# Fitting a minibinder to the loops of a serine hydrolase

A serine in a Gly-His-Ser-Leu-Gly motif, the classic signature of its enzyme family, is the landmark of this site. The target is a serine hydrolase family protein from candidate phyla bacteria, and the surface around that serine is mostly loops.

Target sequence: MKNALILHGIMGRAGGNWMQWLHDELTKRSYKVLMPQLPNPDHPDRNGWLGFLKNITKDIDFLQLTIVGHSLGVTSALDLIESENKVLKLLISVSGFSKPYGLELNEYFLKIKKIDMKKAGSLIKKVVVIHSDNDPYVAQWALKDLADSFGVDPIIIKNGGHINSDAGFTKFPLLLELLKEK

Starting minibinder: VLDDILDLMNEVDSLSRKQIQRRVRRIVQRMRDSGGSSSEKRRVHRALIRLQRRLRRRRGIHFEI

Structure prediction before any mutation:
Amino acid sequence: MKNALILHGIMGRAGGNWMQWLHDELTKRSYKVLMPQLPNPDHPDRNGWLGFLKNITKDIDFLQLTIVGHSLGVTSALDLIESENKVLKLLISVSGFSKPYGLELNEYFLKIKKIDMKKAGSLIKKVVVIHSDNDPYVAQWALKDLADSFGVDPIIIKNGGHINSDAGFTKFPLLLELLKEK
Amino acid sequence: VLDDILDLMNEVDSLSRKQIQRRVRRIVQRMRDSGGSSSEKRRVHRALIRLQRRLRRRRGIHFEI
Repeated sequence: MKNALILHGIMGRAGGNWMQWLHDELTKRSYKVLMPQLPNPDHPDRNGWLGFLKNITKDIDFLQLTIVGHSLGVTSALDLIESENKVLKLLISVSGFSKPYGLELNEYFLKIKKIDMKKAGSLIKKVVVIHSDNDPYVAQWALKDLADSFGVDPIIIKNGGHINSDAGFTKFPLLLELLKEK
Repeated sequence: VLDDILDLMNEVDSLSRKQIQRRVRRIVQRMRDSGGSSSEKRRVHRALIRLQRRLRRRRGIHFEI
């Protein structure tokens, strides 16, 4: 069974931005799709998000799991991967990061824990990192650092902003191409 | 940055959706670039949450980061 986990970021909601569209497209393609509402999204507890994710994925074979995360949702995906110590099929990061970059909105969350990126990388069969060249919220160095940590070249979306609804992304067809190519 | 948030809260009914989106983007970018004490940053964060809730309530606008 092909499984997908779609994760929103801080102040986000299940099905926000391009996520509802992706959920619907993957469902048509016979994926079992998890698209949760992470608890207290306006001021999340990092351990609370991790515990929630561990619970909803406890019966999922990670070798058959693709995680698609947006922004801070990618940080929580990495927490899950590191904590479960299971090999994941595919991680797609959209505007994701793993380190604090000076934004108070999420700095308290990011400083709780430092992810062992070597360990996380060793637990993921394939990583795709996507970000724009002009994200208004996330520092470019933090976006680049994620790709560098995995030793991959990022896919750069010119003028893509935060790759959210505000930037025009209520659909994101590239994601389907990436899922097909594996 | 706090004044920017409070100004926008007072203008939510009079601005277009595009104007609101531009204002929110600028606010978050300034939050990233600004210094300040931990207490000042917490005040800004709480104000942004209140702004988000008002936009949802008054305009049906959801901004996500």

The 65-residue binder meets the target with its second and third helices and a C-terminal tail. Each round makes substitutions in the parent, the best design so far. Nothing here is measured: all structures and outcomes are computed predictions.

## The tail and the helices beside it

Round 1 pairs R25F with I65A, and one would expect weaker binding than the parent's. The binder's Arg25 lies against target Pro136 and Tyr137, while its terminal Ile65 nestles among target Ile10, Leu105 and Tyr137. Alanine would fill less of that greasy space, but the variant's pose is uncertain and either substitution could be responsible.

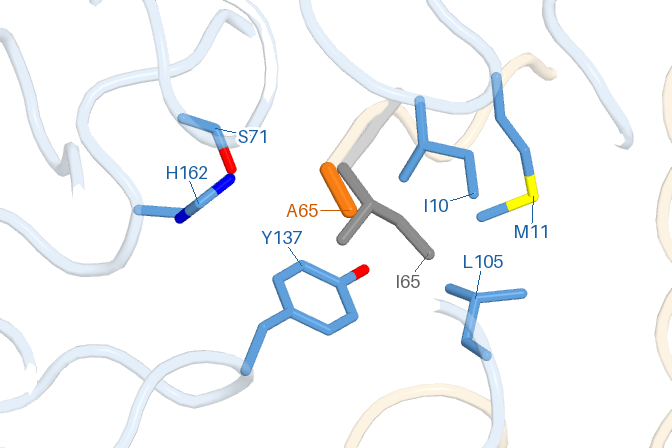
I65A near target Ile10, Leu105 and Tyr137, with the old side chain gray, the new one orange and target residues blue. The close-ups each come from a single predicted structure, whose polar contacts are dashed; the text follows the consensus of the predictions, so the two can differ.

Round 2 brings R25K and E64T, and predicted binding goes down. The binder's Glu64 touches target Gly12 and hydrogen-bonds to Asn17. Lysine preserves the charge at 25, whereas threonine gives up both charge and reach at 64. That makes E64T a plausible suspect, though the model is too unreliable to confirm it.

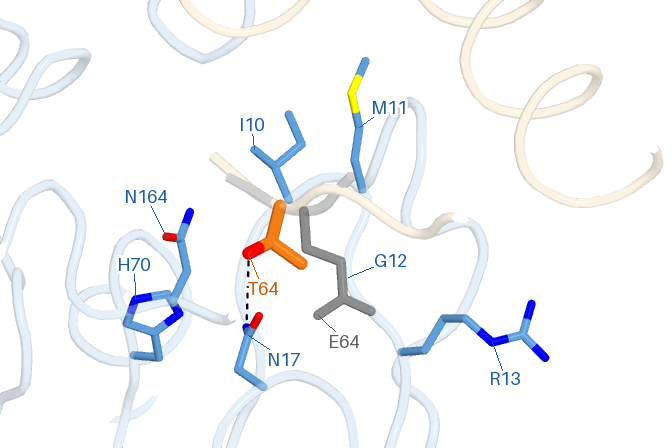
E64T with target Gly12, Arg13, Asn17 and Asn164.

In round 3, the Q21H variant's predicted binding parallels the parent's. Gln21, on the binder's second helix, rests against target Asp166. Histidine is also polar and might serve there, but its contacts cannot be established.

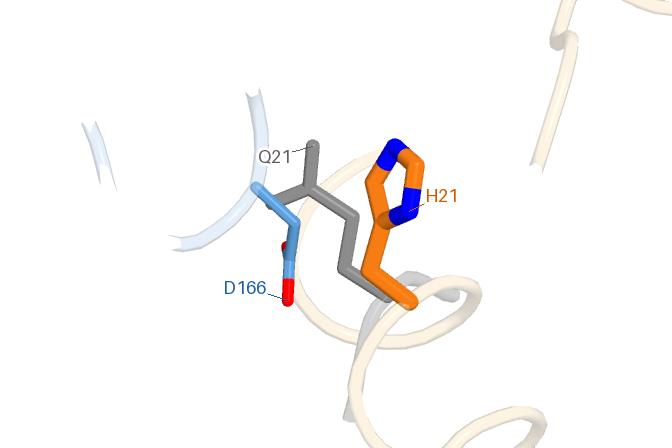
Q21H beside target Asp166.

With L48I and I65V in round 4, the modelled binder seems to hold on about as strongly as the parent. Leu48, on its third helix, touches target Met11 and Leu105, while isoleucine reaches only Leu105. Val65 keeps target Leu105 and Tyr137, loses Ile10 and gains a backbone hydrogen bond to Ser71, the landmark serine. Binder Arg56 also picks up a salt bridge to target Asp42, so gains may offset losses.

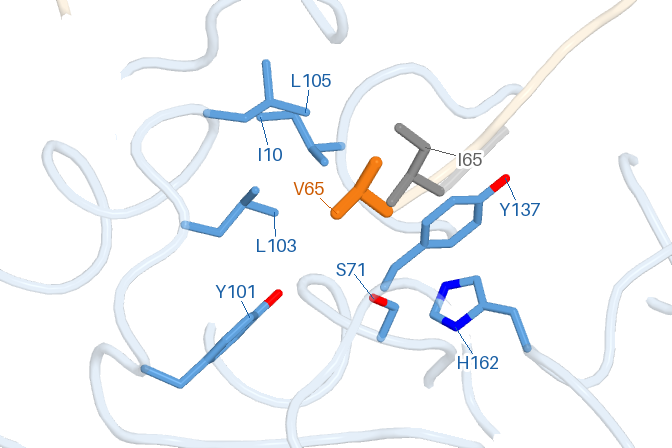
I65V among target Ile10, Ser71, Leu105 and Tyr137.

For predicted binding, round 5's R32Q and H62F are neutral together. Replacing binder Arg32 with glutamine keeps target Leu103 and trades contact with Tyr101 for a hydrogen bond to Tyr137's backbone. In the tail, phenylalanine settles against target Arg13, which His62 only grazes, without a net benefit for the pair.

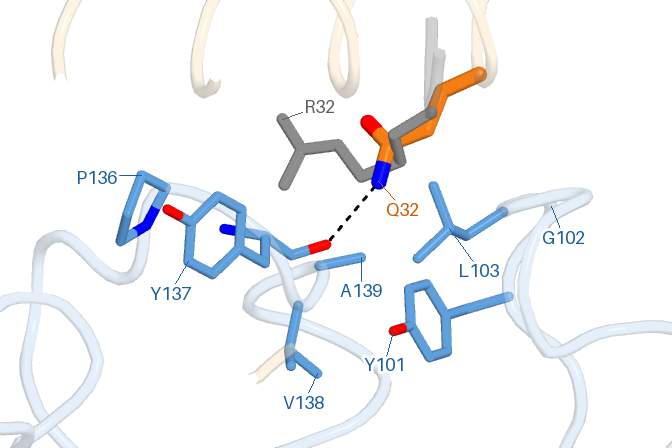
R32Q near target Tyr101, Leu103 and Tyr137.

Round 6 introduces K41E and I65E, and one would expect a looser complex. Binder Lys41 lies against target Glu104, so glutamate sets like charges side by side. At 65, it brings a charge to a spot lined by target Ile10, Leu105 and Tyr137. Either could hurt, and no dependable pose emerges to tell them apart.

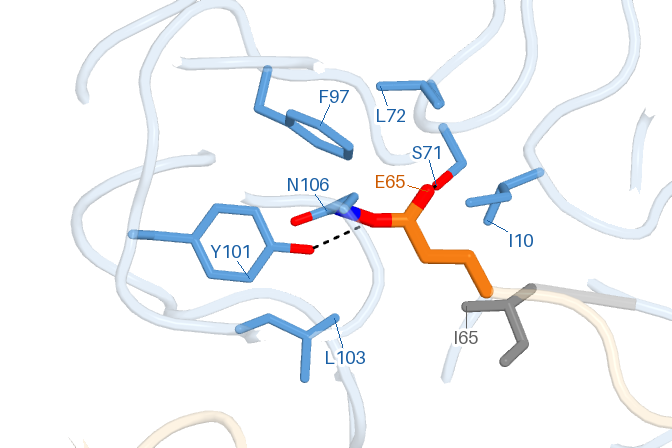
I65E with target Ile10, Ser71, Tyr101 and Leu103.

## Around the target's Pro136 and Met11

Round 7 tries Q29S, and computed binding stays put. Gln29, on the binder's second helix, only brushes target Pro136, so a shorter polar side chain probably has little to lose. The variant's placement is uncertain, however.

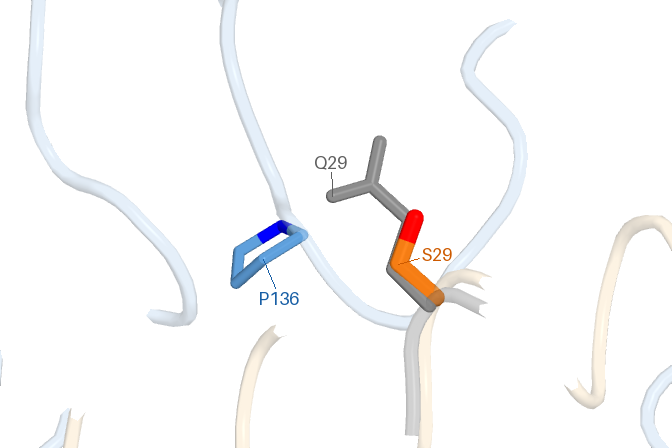
Q29S next to target Pro136.

In round 8, the variant with Q52N and F63Y matches the parent in predicted binding. Binder Gln52 and Phe63 both touch target Met11, and Gln52 hydrogen-bonds to its backbone. Asparagine shortens one side chain and tyrosine adds a hydroxyl to the other. Both are conservative changes, but the model leaves their contacts unresolved.

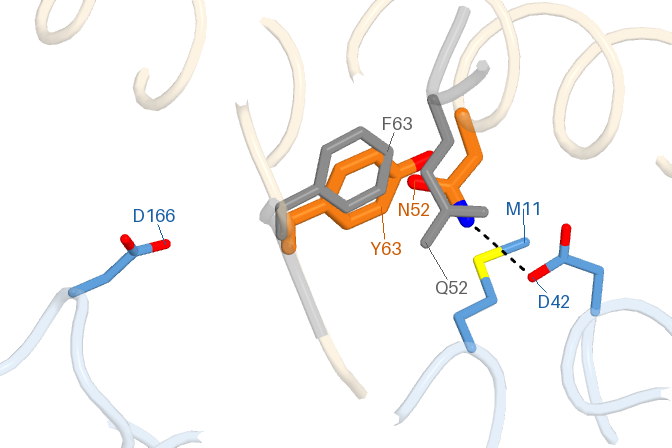
Q52N and F63Y with target Met11, Asp42 and Asp166.

Round 9's R25W seems, in the model, to bind about as strongly as the parent. Tryptophan keeps target Pro136 but loses Tyr137, with small gains and losses elsewhere. Binder position 25 apparently needs no positive charge, and a large ring earns nothing extra.

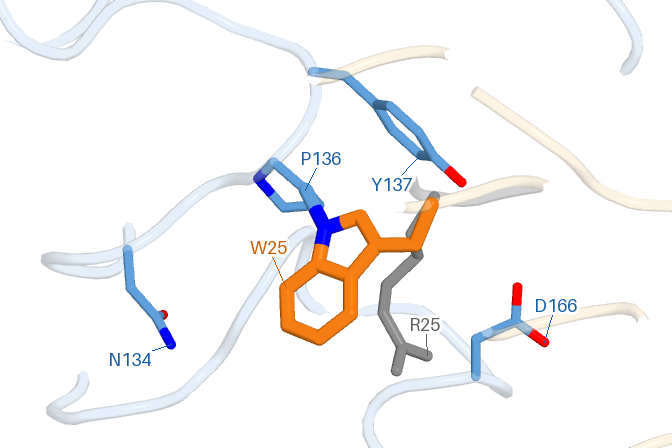
R25W near target Pro136 and Tyr137.

Round 10 combines R43K and L48F, and for predicted binding the pair is highly beneficial. Neither arginine nor lysine at binder position 43 has a lasting hold on the target. Phe48 touches target Met11 and Leu105, as leucine does, and its broad ring may fill the space between them better.

Binder Arg32, His45 and Ile49 gain contacts with target Ala139, Tyr108 and His43, respectively, while Gln52 loses its hydrogen bond. L48F is the likelier cause, though it is never tested alone. Both substitutions carry forward into the new parent.

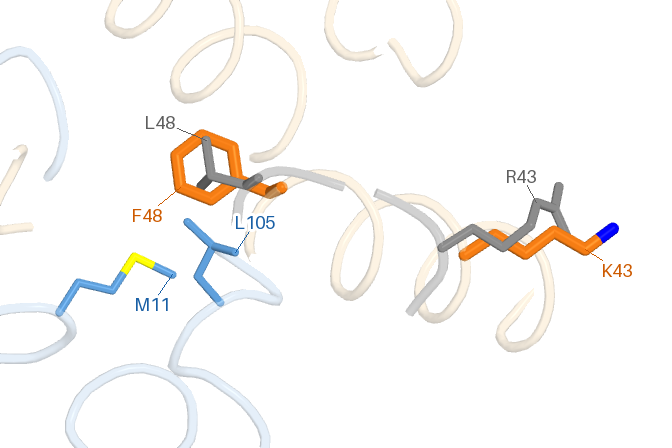
L48F and R43K, shown with target Met11 and Leu105.

## Charged edges and the target's Leu103 loop

Round 11 makes R17L and E64K, and one would expect far weaker binding. In this parent, binder Arg17 forms a salt bridge with target Asp166, and binder Glu64 forms one with target Arg13. Leucine cannot make the first, and lysine could turn the second into repulsion. That reading rests on the parent, since the variant has no trustworthy pose.

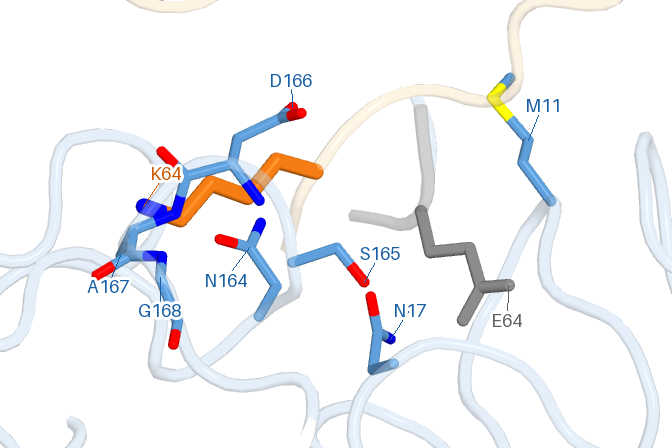
E64K, laid onto the parent's pose, near target Met11, Asn17, Asn164 and Asp166.

With M31G and I49V in round 12, predicted binding falls steeply. Met31, on the binder's second helix, spans target Leu103, Glu104 and Leu105, whereas glycine just skims Gly102. Valine at 49 keeps target Asp42 but loses His43, and binder Val28 slips off target Leu103. Both substitutions remove hydrophobic bulk, and glycine may also loosen the helix.

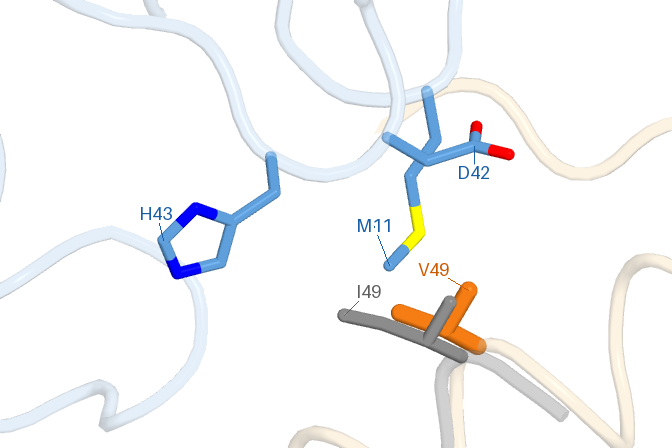
I49V beside target Met11, Asp42 and His43.

In round 13, the variant with V24M and M31G falls far short of the parent in predicted binding. Binder Val24 only grazes target Tyr137, and neither new residue keeps a consistent contact. Binder Gln21 and Arg25 also lose target Asp166 and Pro136, respectively. Two large drops sharing M31G point toward Met31, although neither isolates it.

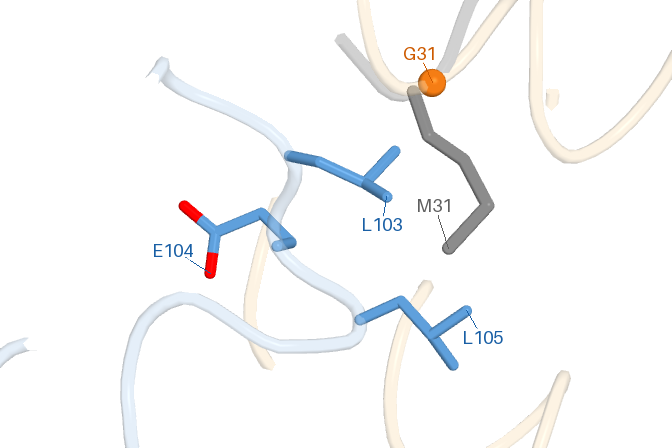
M31G opposite target Leu103, Glu104 and Leu105.

Round 14's variant, K41E with Q52K, seems to bind less strongly in the model. Binder Lys52 keeps target Met11 and adds a salt bridge to Asp42, but binder Arg56 loses its own bridge to that aspartate. Meanwhile, binder Glu41 remains against target Glu104. The pair may simply swap one bridge for another while adding repulsion.

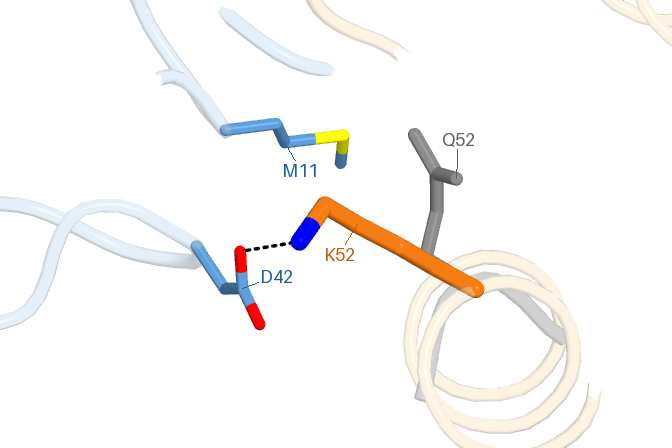
Q52K with target Met11 and Asp42.

## Around the target's Tyr137 and Leu105

For predicted binding, F63I in round 15 is beneficial. The parent's Phe63 now leans on target Asp166, while isoleucine makes only glancing contact with Met11, Tyr137 and Asp166. Binder Arg32 gains target Tyr137. Moving a bulky ring away from a carboxylate may let the tail settle, but the contacts do not clearly explain the gain. F63I joins the parent.

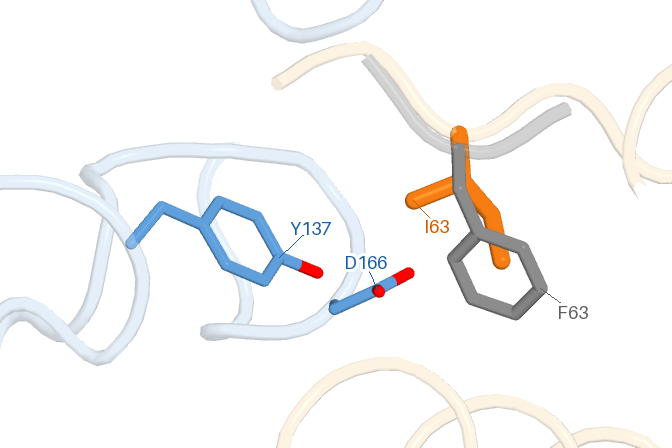
F63I near target Tyr137 and Asp166.

Round 16 returns to Q29S, and one would expect binding just as tight as the new parent's. Serine, like glutamine, only brushes target Pro136. Binder Arg25 gains a salt bridge to target Asp166 as Gln21 loses its hydrogen bond there, and Arg32 lets go of target Tyr137. Position 29 again looks peripheral.

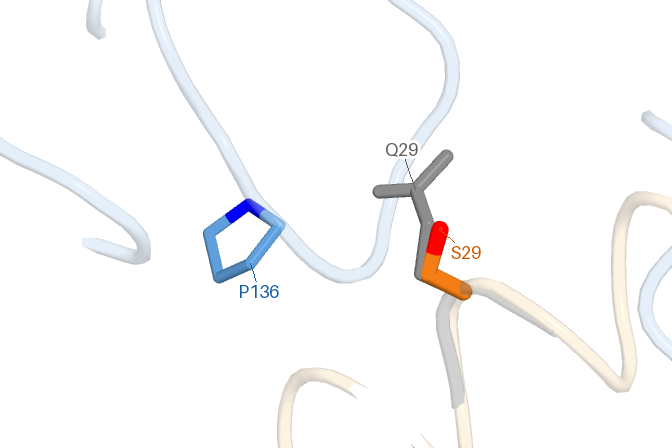
Q29S beside target Pro136.

Round 17 pairs R42K with H45A, and predicted binding holds level. Binder position 42 goes from no regular contact to skimming target Glu104. Alanine at 45 keeps Glu104 but gives up histidine's contacts with target Leu105 and Tyr108. Those appear dispensable, perhaps because alanine suits a helix so well.

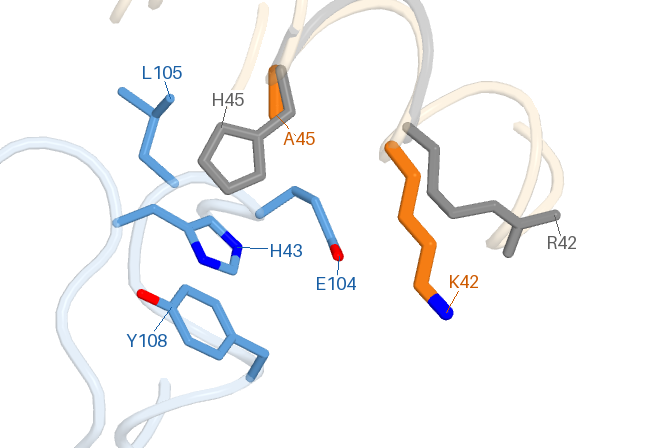
H45A and R42K near target Glu104, Leu105 and Tyr108.

In round 18, the variant with M31D and I65G greatly underperforms the parent in predicted binding. Aspartate puts a charge where binder Met31 meets target Leu103 and Leu105. Glycine removes the side chain that touches target Ile10, Leu105 and Tyr137. Both changes plausibly undermine hydrophobic packing, though the variant cannot be placed reliably.

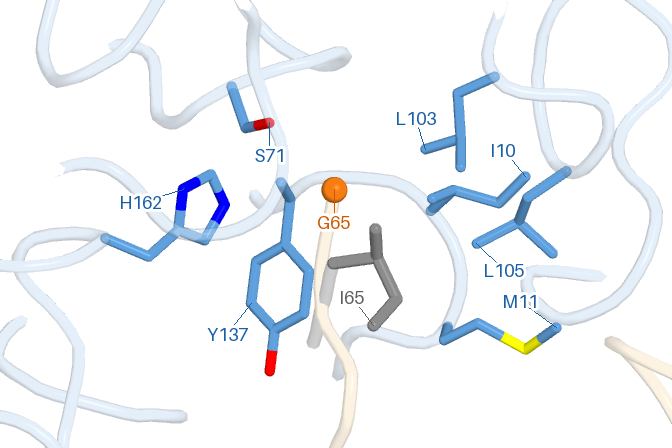
I65G among target Ile10, Ser71, Leu105 and Tyr137.

## What this target wants

The best design is round 15's, carrying R43K, L48F and F63I. It is predicted to bind far better than the start, with a confidently modelled interface.

Final sequence: VLDDILDLMNEVDSLSRKQIQRRVRRIVQRMRDSGGSSSEKRKVHRAFIRLQRRLRRRRGIHIEI

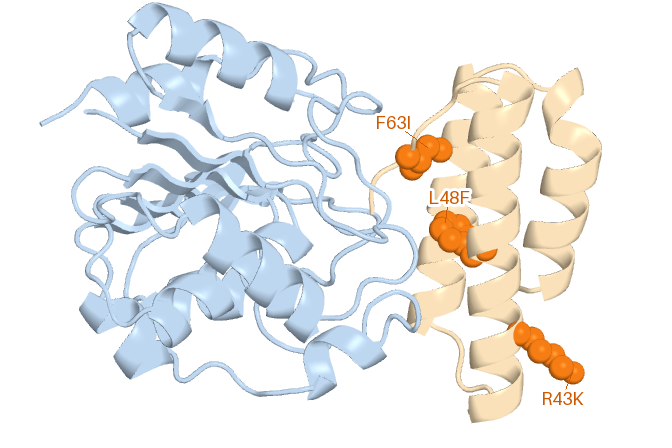
The final complex, with the target pale blue, the binder pale orange and side chains that differ from the start as orange spheres.

The predictions favor hydrophobic side chains converging on target Leu105: binder Met31, which also covers target Leu103; Phe48, which also meets target Met11; and Ile65, which reaches target Ile10 and Tyr137. Binder Val28 and Ile49 extend the packing. Valine at 65 is tolerated alongside L48I, but every variant with glycine or aspartate at 31, or alanine, glycine or glutamate at 65, fares worse. All of those involve paired substitutions, so individual blame remains an inference.

In the tail, the predictions favor isoleucine over phenylalanine at 63, the one gain traced to a single substitution. They also support keeping Glu64, which in the final model hydrogen-bonds to target Gly9, Asn17 and His70.

Around the edges, they favor positive binder residues facing target acids: Lys41 by Glu104, and Arg53 and Arg56 by Asp42. Binder positions 21, 25, 29 and 45 have some latitude. The changes to avoid are those that hollow out the hydrophobic center, put a charge into it, or set like charges face to face.